Biochemist: The target is a VapB-type antitoxin from Moraxellaceae, possibly just one domain of it: MAKVYKIRDDEVDSIKEALMKFVIEKKVLMKESDVIHALIKYHLKNLKAEEVIKYREEVLDKID

The starting nanobody, numbered sequentially along its chain, is: QVQLQESGGGLVQAGGSLRLSCTTSGLTVRPLGMSWFRQAPGEEREFVGAIWFSLRETDYADSVKGRFTISRDNAKNTFYLQMNSLKTEDTAVYYCAAGVYSDATGTPRIGYWGQGTQVTVSS

Structural biologist: Every structure and binding effect we discuss is predicted by computation, not measured at the bench.

Biochemist: The first trial is Thr107→Tyr, in the binder's CDR3. What happens?

Structural biologist: Predicted affinity rises. Threonine only grazes the target's Met30, whereas tyrosine lies against Leu29, Met30 and Lys31 in a target loop. The larger ring probably spans a gap and buries nonpolar surface. This design becomes the parent sequence, the one we build on and compare against.

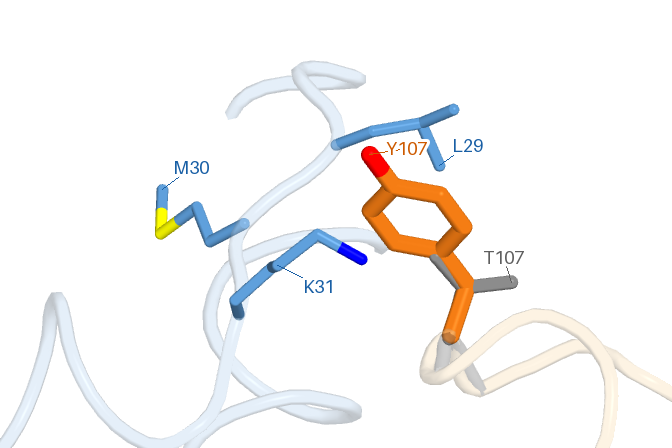
Thr107→Tyr, with the old side chain in gray, the new one in orange and the target's Leu29, Met30 and Lys31 in blue. The close-ups each come from a single predicted structure, whose polar contacts are dashed; the text goes by what most predictions agree on, which may be fewer bonds.

Biochemist: What about Leu55→Phe in CDR2?

Structural biologist: That swap lowers predicted affinity, so leucine stays. Both residues pack against the target's Ser14, Glu17 and Ala18 and make a backbone hydrogen bond to Glu17. Phenylalanine also reaches the target's Lys21, but the binder's Ser54 loses its bond to the backbone of the target's Asp10. The ring may unsettle the loop's fit against the helix.

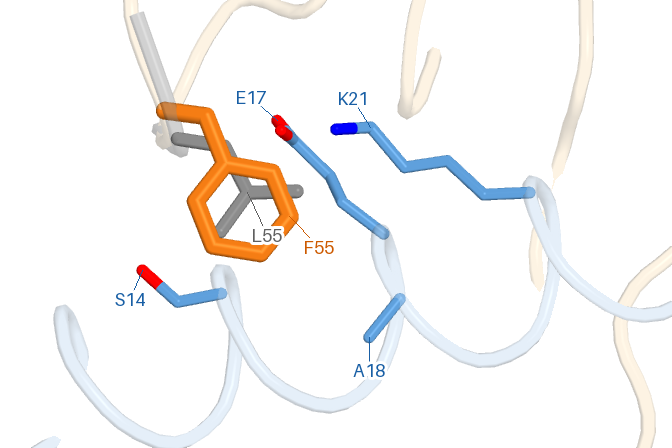
Leu55→Phe beside the target's Ser14, Glu17, Ala18 and Lys21.

Biochemist: And Asp59→Tyr, further along CDR2?

Structural biologist: Predicted affinity falls steeply, and the swap is dropped. Aspartate packs against the target's Lys21 and forms a salt bridge with it, which neutral tyrosine cannot do. But the variant has no reliably modelled position on the target, so I can't say whether charge, bulk or something else is responsible.

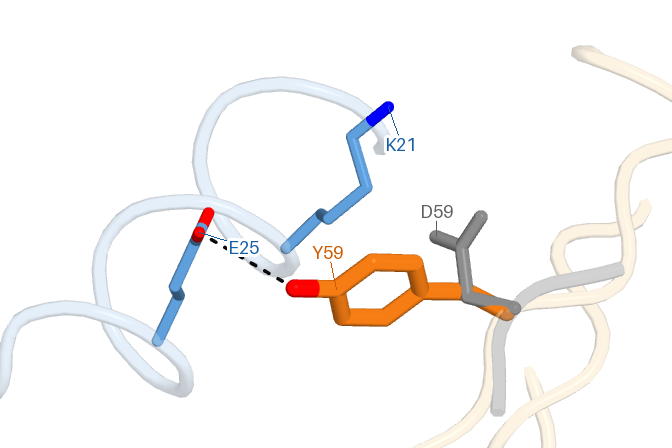
Asp59→Tyr with the target's Lys21 and Glu25.

Biochemist: How does Arg30→Asn fare in CDR1?

Structural biologist: Predicted affinity is about level, and the parent sequence keeps arginine. Its salt bridge to the target's Asp13 disappears, and asparagine finds no lasting partner. That bridge may be worth little, as is common for ion pairs exposed to water, or shifts in neighboring contacts may offset its loss.

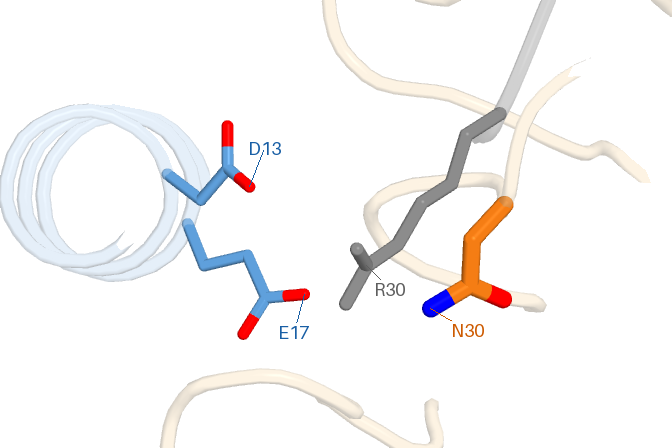
Arg30→Asn with the target's Asp13 and Glu17.

Biochemist: Next is Trp52→Tyr, in CDR2.

Structural biologist: Here predicted affinity rises, and Tyr52 joins the parent sequence. Tyrosine keeps tryptophan's packing on the target's Glu17, Met20 and Lys21 but gives up Ile24. The binder's Glu57 now packs on the target's Lys21, and its Pro108 on the target's Val23. Perhaps the smaller ring lets the surrounding residues settle better. The binder's Asp59 also loses its salt bridge, so that pairing seems dispensable.

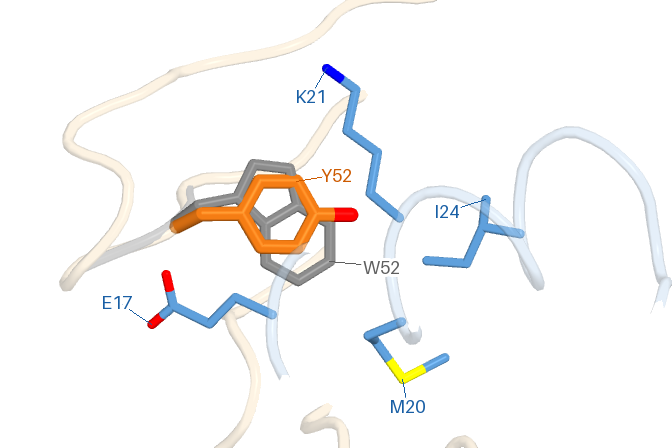
Trp52→Tyr against the target's Glu17, Met20, Lys21 and Ile24.

Biochemist: What does Gly106→Tyr do in CDR3?

Structural biologist: Predicted affinity falls, so glycine remains. Like glycine, the ring merely brushes the target's Met30 and Lys31. Meanwhile, the target's Lys31 loses both a backbone hydrogen bond from the binder's Thr105 and packing from its Tyr107. Glycine may allow a bend that puts those neighbors in place.

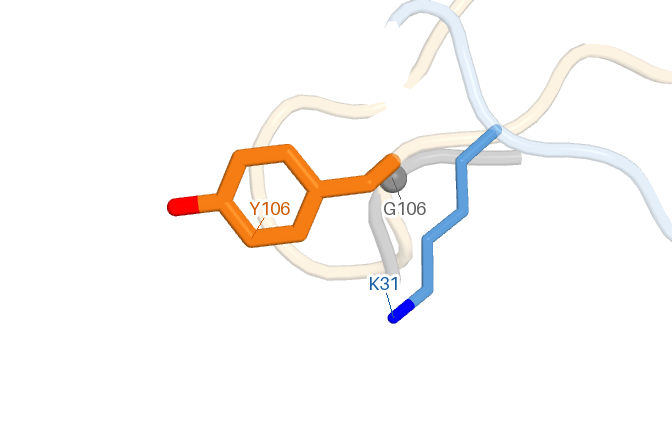
Gly106→Tyr near the target's Lys31.

Biochemist: And Tyr107→Arg, next door?

Structural biologist: There is a large fall in predicted affinity, and tyrosine is retained. Arginine only skims the target's Leu29 and Met30, and the binder's Thr105 again loses its bond to the target's Lys31. A flexible, charged chain is probably a poor substitute for a broad ring on this largely nonpolar patch, especially beside a lysine.

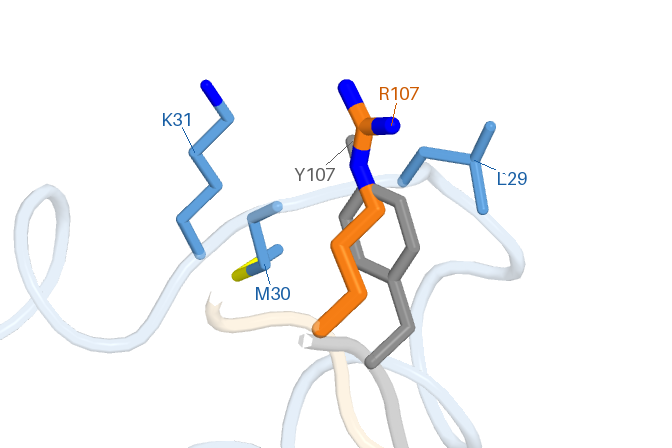
Tyr107→Arg with the target's Leu29, Met30 and Lys31.

Biochemist: How about Leu32→Pro in CDR1?

Structural biologist: Predicted affinity falls sharply, and the parent sequence stands. Leucine packs on the target's Lys16 and Met20, while proline sits against Asp13, Lys16 and Glu17, leaving the methionine. The binder's Ser54 also loses hydrogen bonds to the target's Asp10 and Ser14. Proline's short reach and constrained backbone plausibly alter how the whole binder sits.

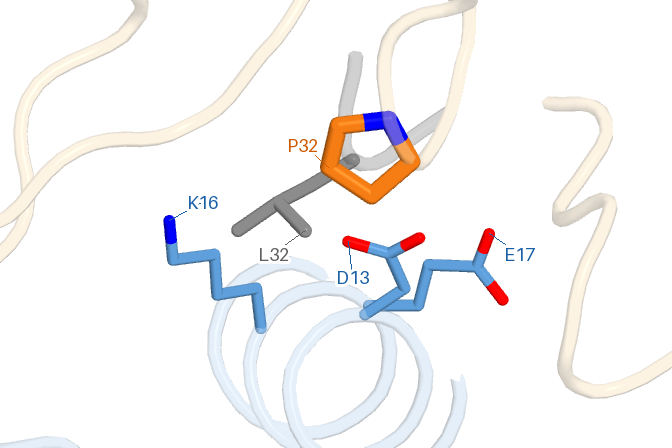
Leu32→Pro, with the old binder laid onto the new pose, beside the target's Asp13, Lys16 and Glu17.

Biochemist: What comes of Ser54→Tyr in CDR2?

Structural biologist: Predicted affinity hardly moves, and serine is kept. Tyrosine gives up serine's hydrogen bonds to the target's Asp10 and Ser14, but packs along Asp13, Ser14 and Glu17 and preserves the backbone bond to Glu17. Broader packing may roughly repay the lost polar contacts.

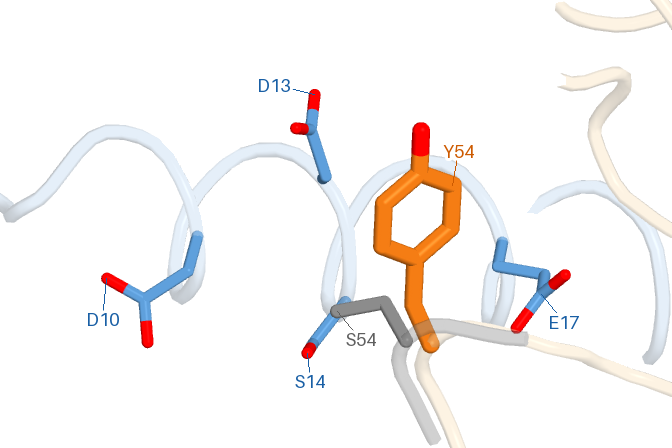
Ser54→Tyr with the target's Asp10, Asp13, Ser14 and Glu17.

Biochemist: Then Pro108→Val, in CDR3?

Structural biologist: Predicted affinity goes down, so proline stays. Both touch the target's Leu19 and Met20, but valine trades Val23 for Lys16. The binder's Leu32 also comes off the target's Met20, and its Ser54 loses bonds to the target backbone. Proline's rigidity may hold CDR3 in a shape that suits this hydrophobic face.

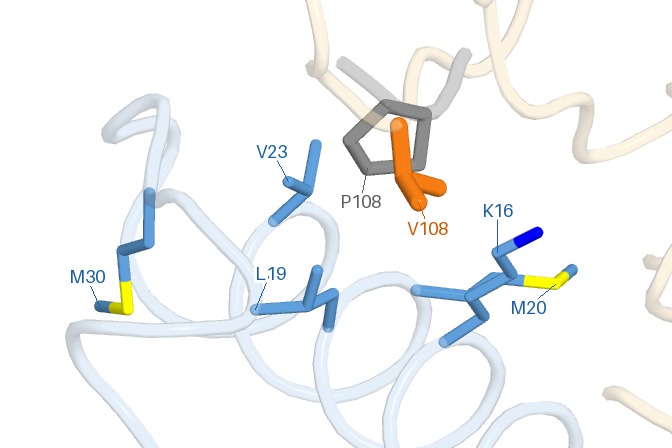
Pro108→Val among the target's Lys16, Leu19, Met20, Val23 and Met30.

Biochemist: What is the result of Gly99→Asp, near the start of CDR3?

Structural biologist: A steep fall in predicted affinity, and the swap is discarded. Glycine is just within reach of the target's Met20, and aspartate makes no stable contact. The binder's Tyr101 also loses its packing on the target's Lys16 and its hydrogen bond to Glu32. An unpaired charge so near a hydrophobic surface may force the loop to rearrange.

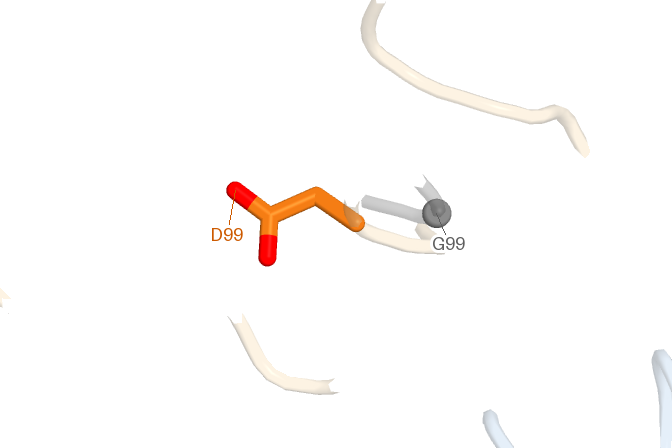
Gly99→Asp, with the old binder laid onto the new pose and no target residue close enough to be drawn.

Biochemist: And Arg109→Lys, also in CDR3?

Structural biologist: Predicted affinity is essentially unchanged, so arginine remains. Either side chain makes only glancing contact with the target's Met20. The swap preserves the positive charge at a position that seems to contribute little directly.

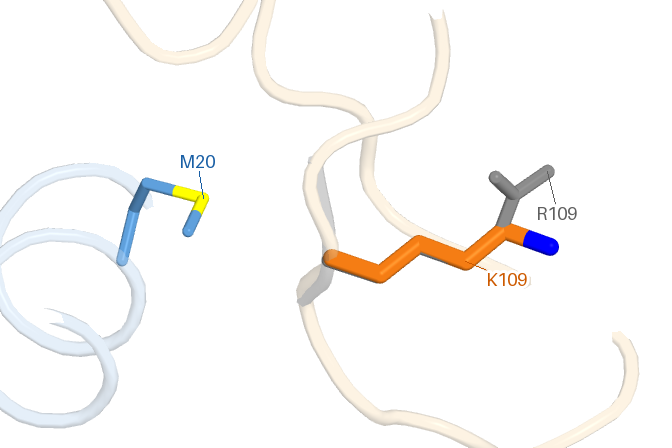
Arg109→Lys near the target's Met20.

Biochemist: How does Tyr101→Phe turn out, in the same loop?

Structural biologist: Predicted affinity falls, and we keep tyrosine. It packs on the target's Lys16 and Glu32 and hydrogen-bonds to Glu32, whereas phenylalanine holds no consistent contact. Only a hydroxyl is removed, yet the packing goes too. The smaller, wholly nonpolar ring may lack the reach or polarity to settle between those charged residues.

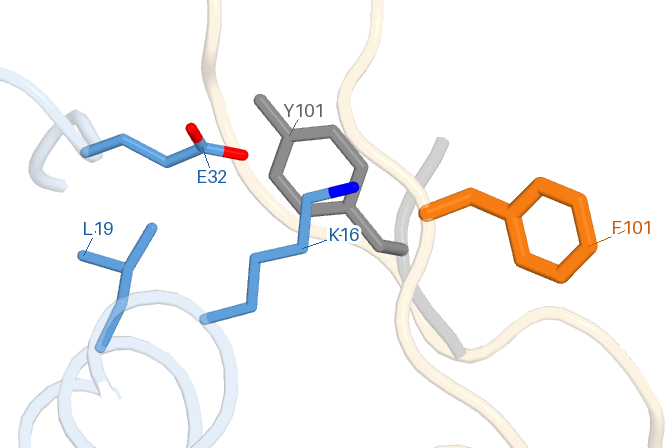
Tyr101→Phe with the target's Lys16, Leu19 and Glu32.

Biochemist: What about Gly99→Ile?

Structural biologist: The swap lowers predicted affinity and isn't carried forward. Isoleucine does pack on the target's Met20, which glycine hardly reaches. However, the binder's Leu32 loses that same methionine, and its Ser54 and Thr105 lose hydrogen bonds involving the target's Ser14 and Lys31, respectively. The new contact seems to come at the expense of existing ones.

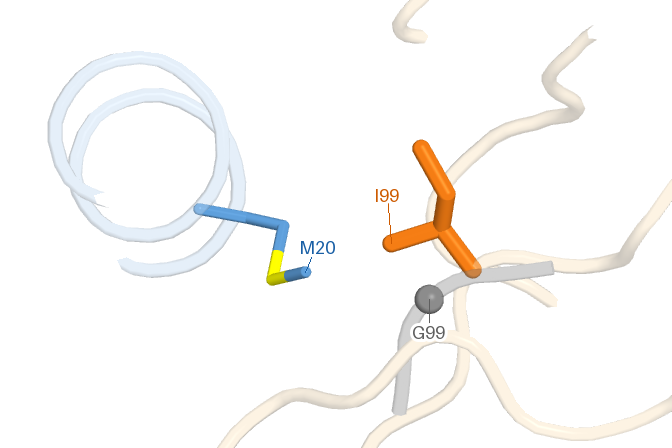
Gly99→Ile beside the target's Met20.

Biochemist: And Tyr107→His?

Structural biologist: Predicted affinity falls a long way, so tyrosine stays. Histidine still packs on the target's Leu29, Met30 and Lys31, so the local contacts don't explain it. Further off, the binder's Leu32 and Tyr52 both lose the target's Met20. A smaller, more polar ring may anchor CDR3 less well, with effects across the interface.

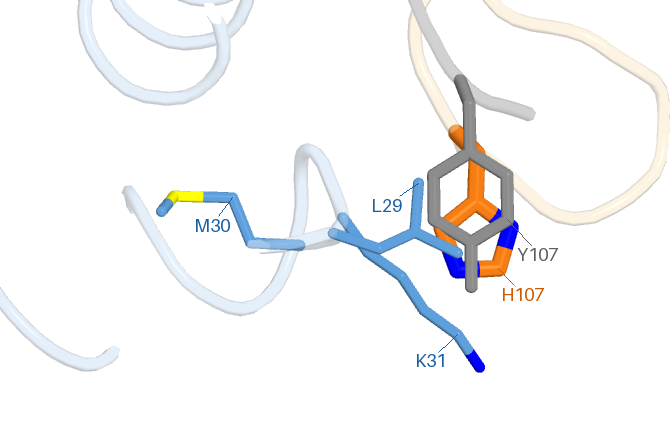
Tyr107→His against the target's Leu29, Met30 and Lys31.

Biochemist: What happens with Tyr101→Trp?

Structural biologist: Predicted affinity rises, and Trp101 enters the parent sequence. Tryptophan keeps the packing on the target's Lys16 and Glu32 and extends it to Leu19. The hydrogen bond to Glu32 is gone, as is the contact between the binder's Pro108 and the target's Val23. The wider ring probably buries enough nonpolar surface to outweigh both. Together with phenylalanine, this suggests the ring needs a secure hold here, but not necessarily a hydroxyl.

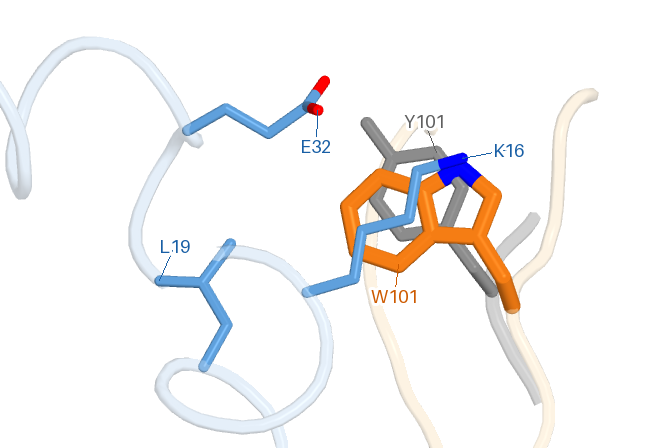
Tyr101→Trp with the target's Lys16, Leu19 and Glu32.

Biochemist: How does Gly33→Arg do in CDR1?

Structural biologist: It brings a large fall in predicted affinity, and glycine is retained. Glycine sits at the fringe of the target's Glu17, while arginine packs on Met20. The binder's Tyr52 loses that methionine, and its framework Phe47 loses the target's Ile24. A long, charged side chain probably crowds the hydrophobic center of the interface.

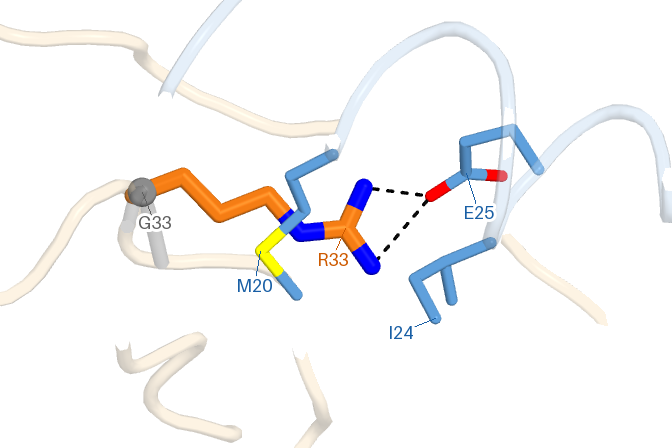
Gly33→Arg with the target's Met20, Ile24 and Glu25.

Biochemist: And Gly99→Leu?

Structural biologist: Predicted affinity holds about steady, leaving the parent sequence as it is. Leucine adds packing on the target's Met20, but the binder's Ser54 exchanges its hydrogen bonds to the target's Asp10 and Ser14 for one to Glu17. Gains and losses seem to cancel. Leucine may fit more easily than isoleucine because it branches further from the backbone, though the two are tested on different parent sequences.

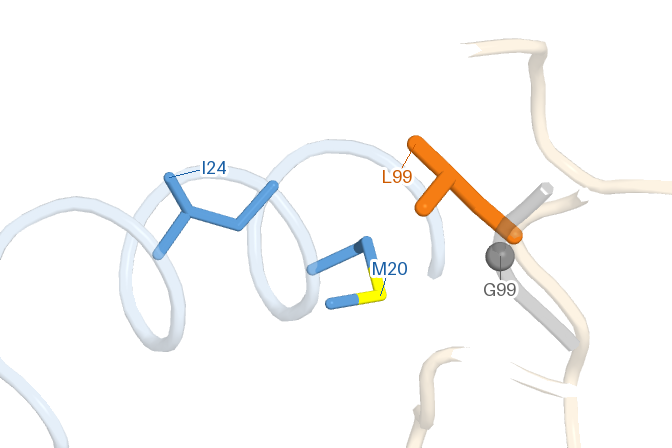
Gly99→Leu near the target's Met20 and Ile24.

Biochemist: What does Arg109→Tyr give?

Structural biologist: No real change in predicted affinity, so arginine stays. Tyrosine, like arginine and lysine, only grazes the target's Met20. Neither a positive charge nor a ring appears to matter much here.

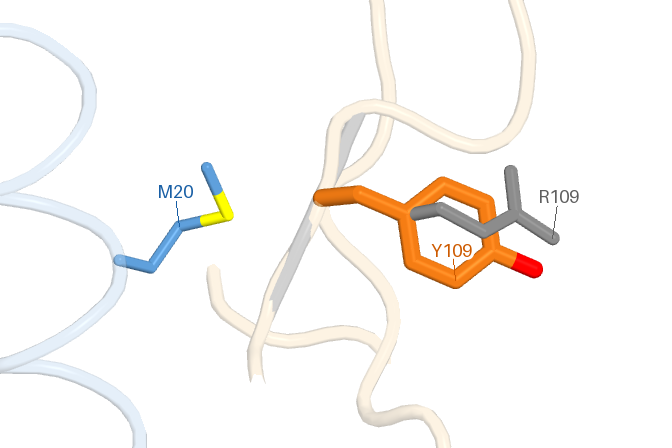
Arg109→Tyr near the target's Met20.

Biochemist: Which design is best overall?

Structural biologist: The one carrying Trp52→Tyr + Tyr101→Trp + Thr107→Tyr. Its predicted affinity is far above the starting design's, and its interface is modelled with confidence.

Its sequence is: QVQLQESGGGLVQAGGSLRLSCTTSGLTVRPLGMSWFRQAPGEEREFVGAIYFSLRETDYADSVKGRFTISRDNAKNTFYLQMNSLKTEDTAVYYCAAGVWSDATGYPRIGYWGQGTQVTVSS

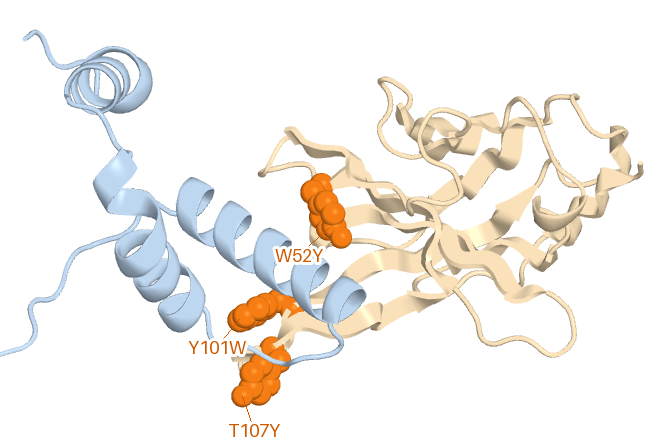
The whole final complex, with the target in pale blue, the binder in pale orange and the side chains that differ from the start as orange spheres.

Biochemist: So what does this target want from a binder?

Structural biologist: The predictions favor close nonpolar cover of the helix face bearing the target's Leu19, Met20 and Ile24. The binder supplies it with Leu32, Tyr52, Pro108 and Ile110 around the methionine, and framework Phe37 and Phe47 against the isoleucine. In CDR3 they favor broad rings: tryptophan at 101 for the target's Lys16, Leu19 and Glu32, and tyrosine at 107 for its Leu29, Met30 and Lys31. Bigger isn't always preferred, since tyrosine outdoes tryptophan at binder position 52, and leucine outdoes phenylalanine at 55.

Polar contacts complete the modelled interface. The backbone of binder residues 53 to 55 bonds to the target's Glu17, the binder's Glu57 pairs with the target's Lys21, and the binder's Thr105 makes a backbone bond to the target's Lys31. Binder positions 30, 54 and 109 tolerate the swaps tried.

Biochemist: And what should a designer avoid?

Structural biologist: Within the binder, the predictions argue against charged replacements for Gly33, Gly99 or Tyr107, smaller rings at 101 or 107, and tyrosine at 106 or, with a less certain structure, at 59. They also favor keeping Leu32 and Pro108. Extra contact with the target's Met20 brings no predicted gain when it disturbs contacts already in place.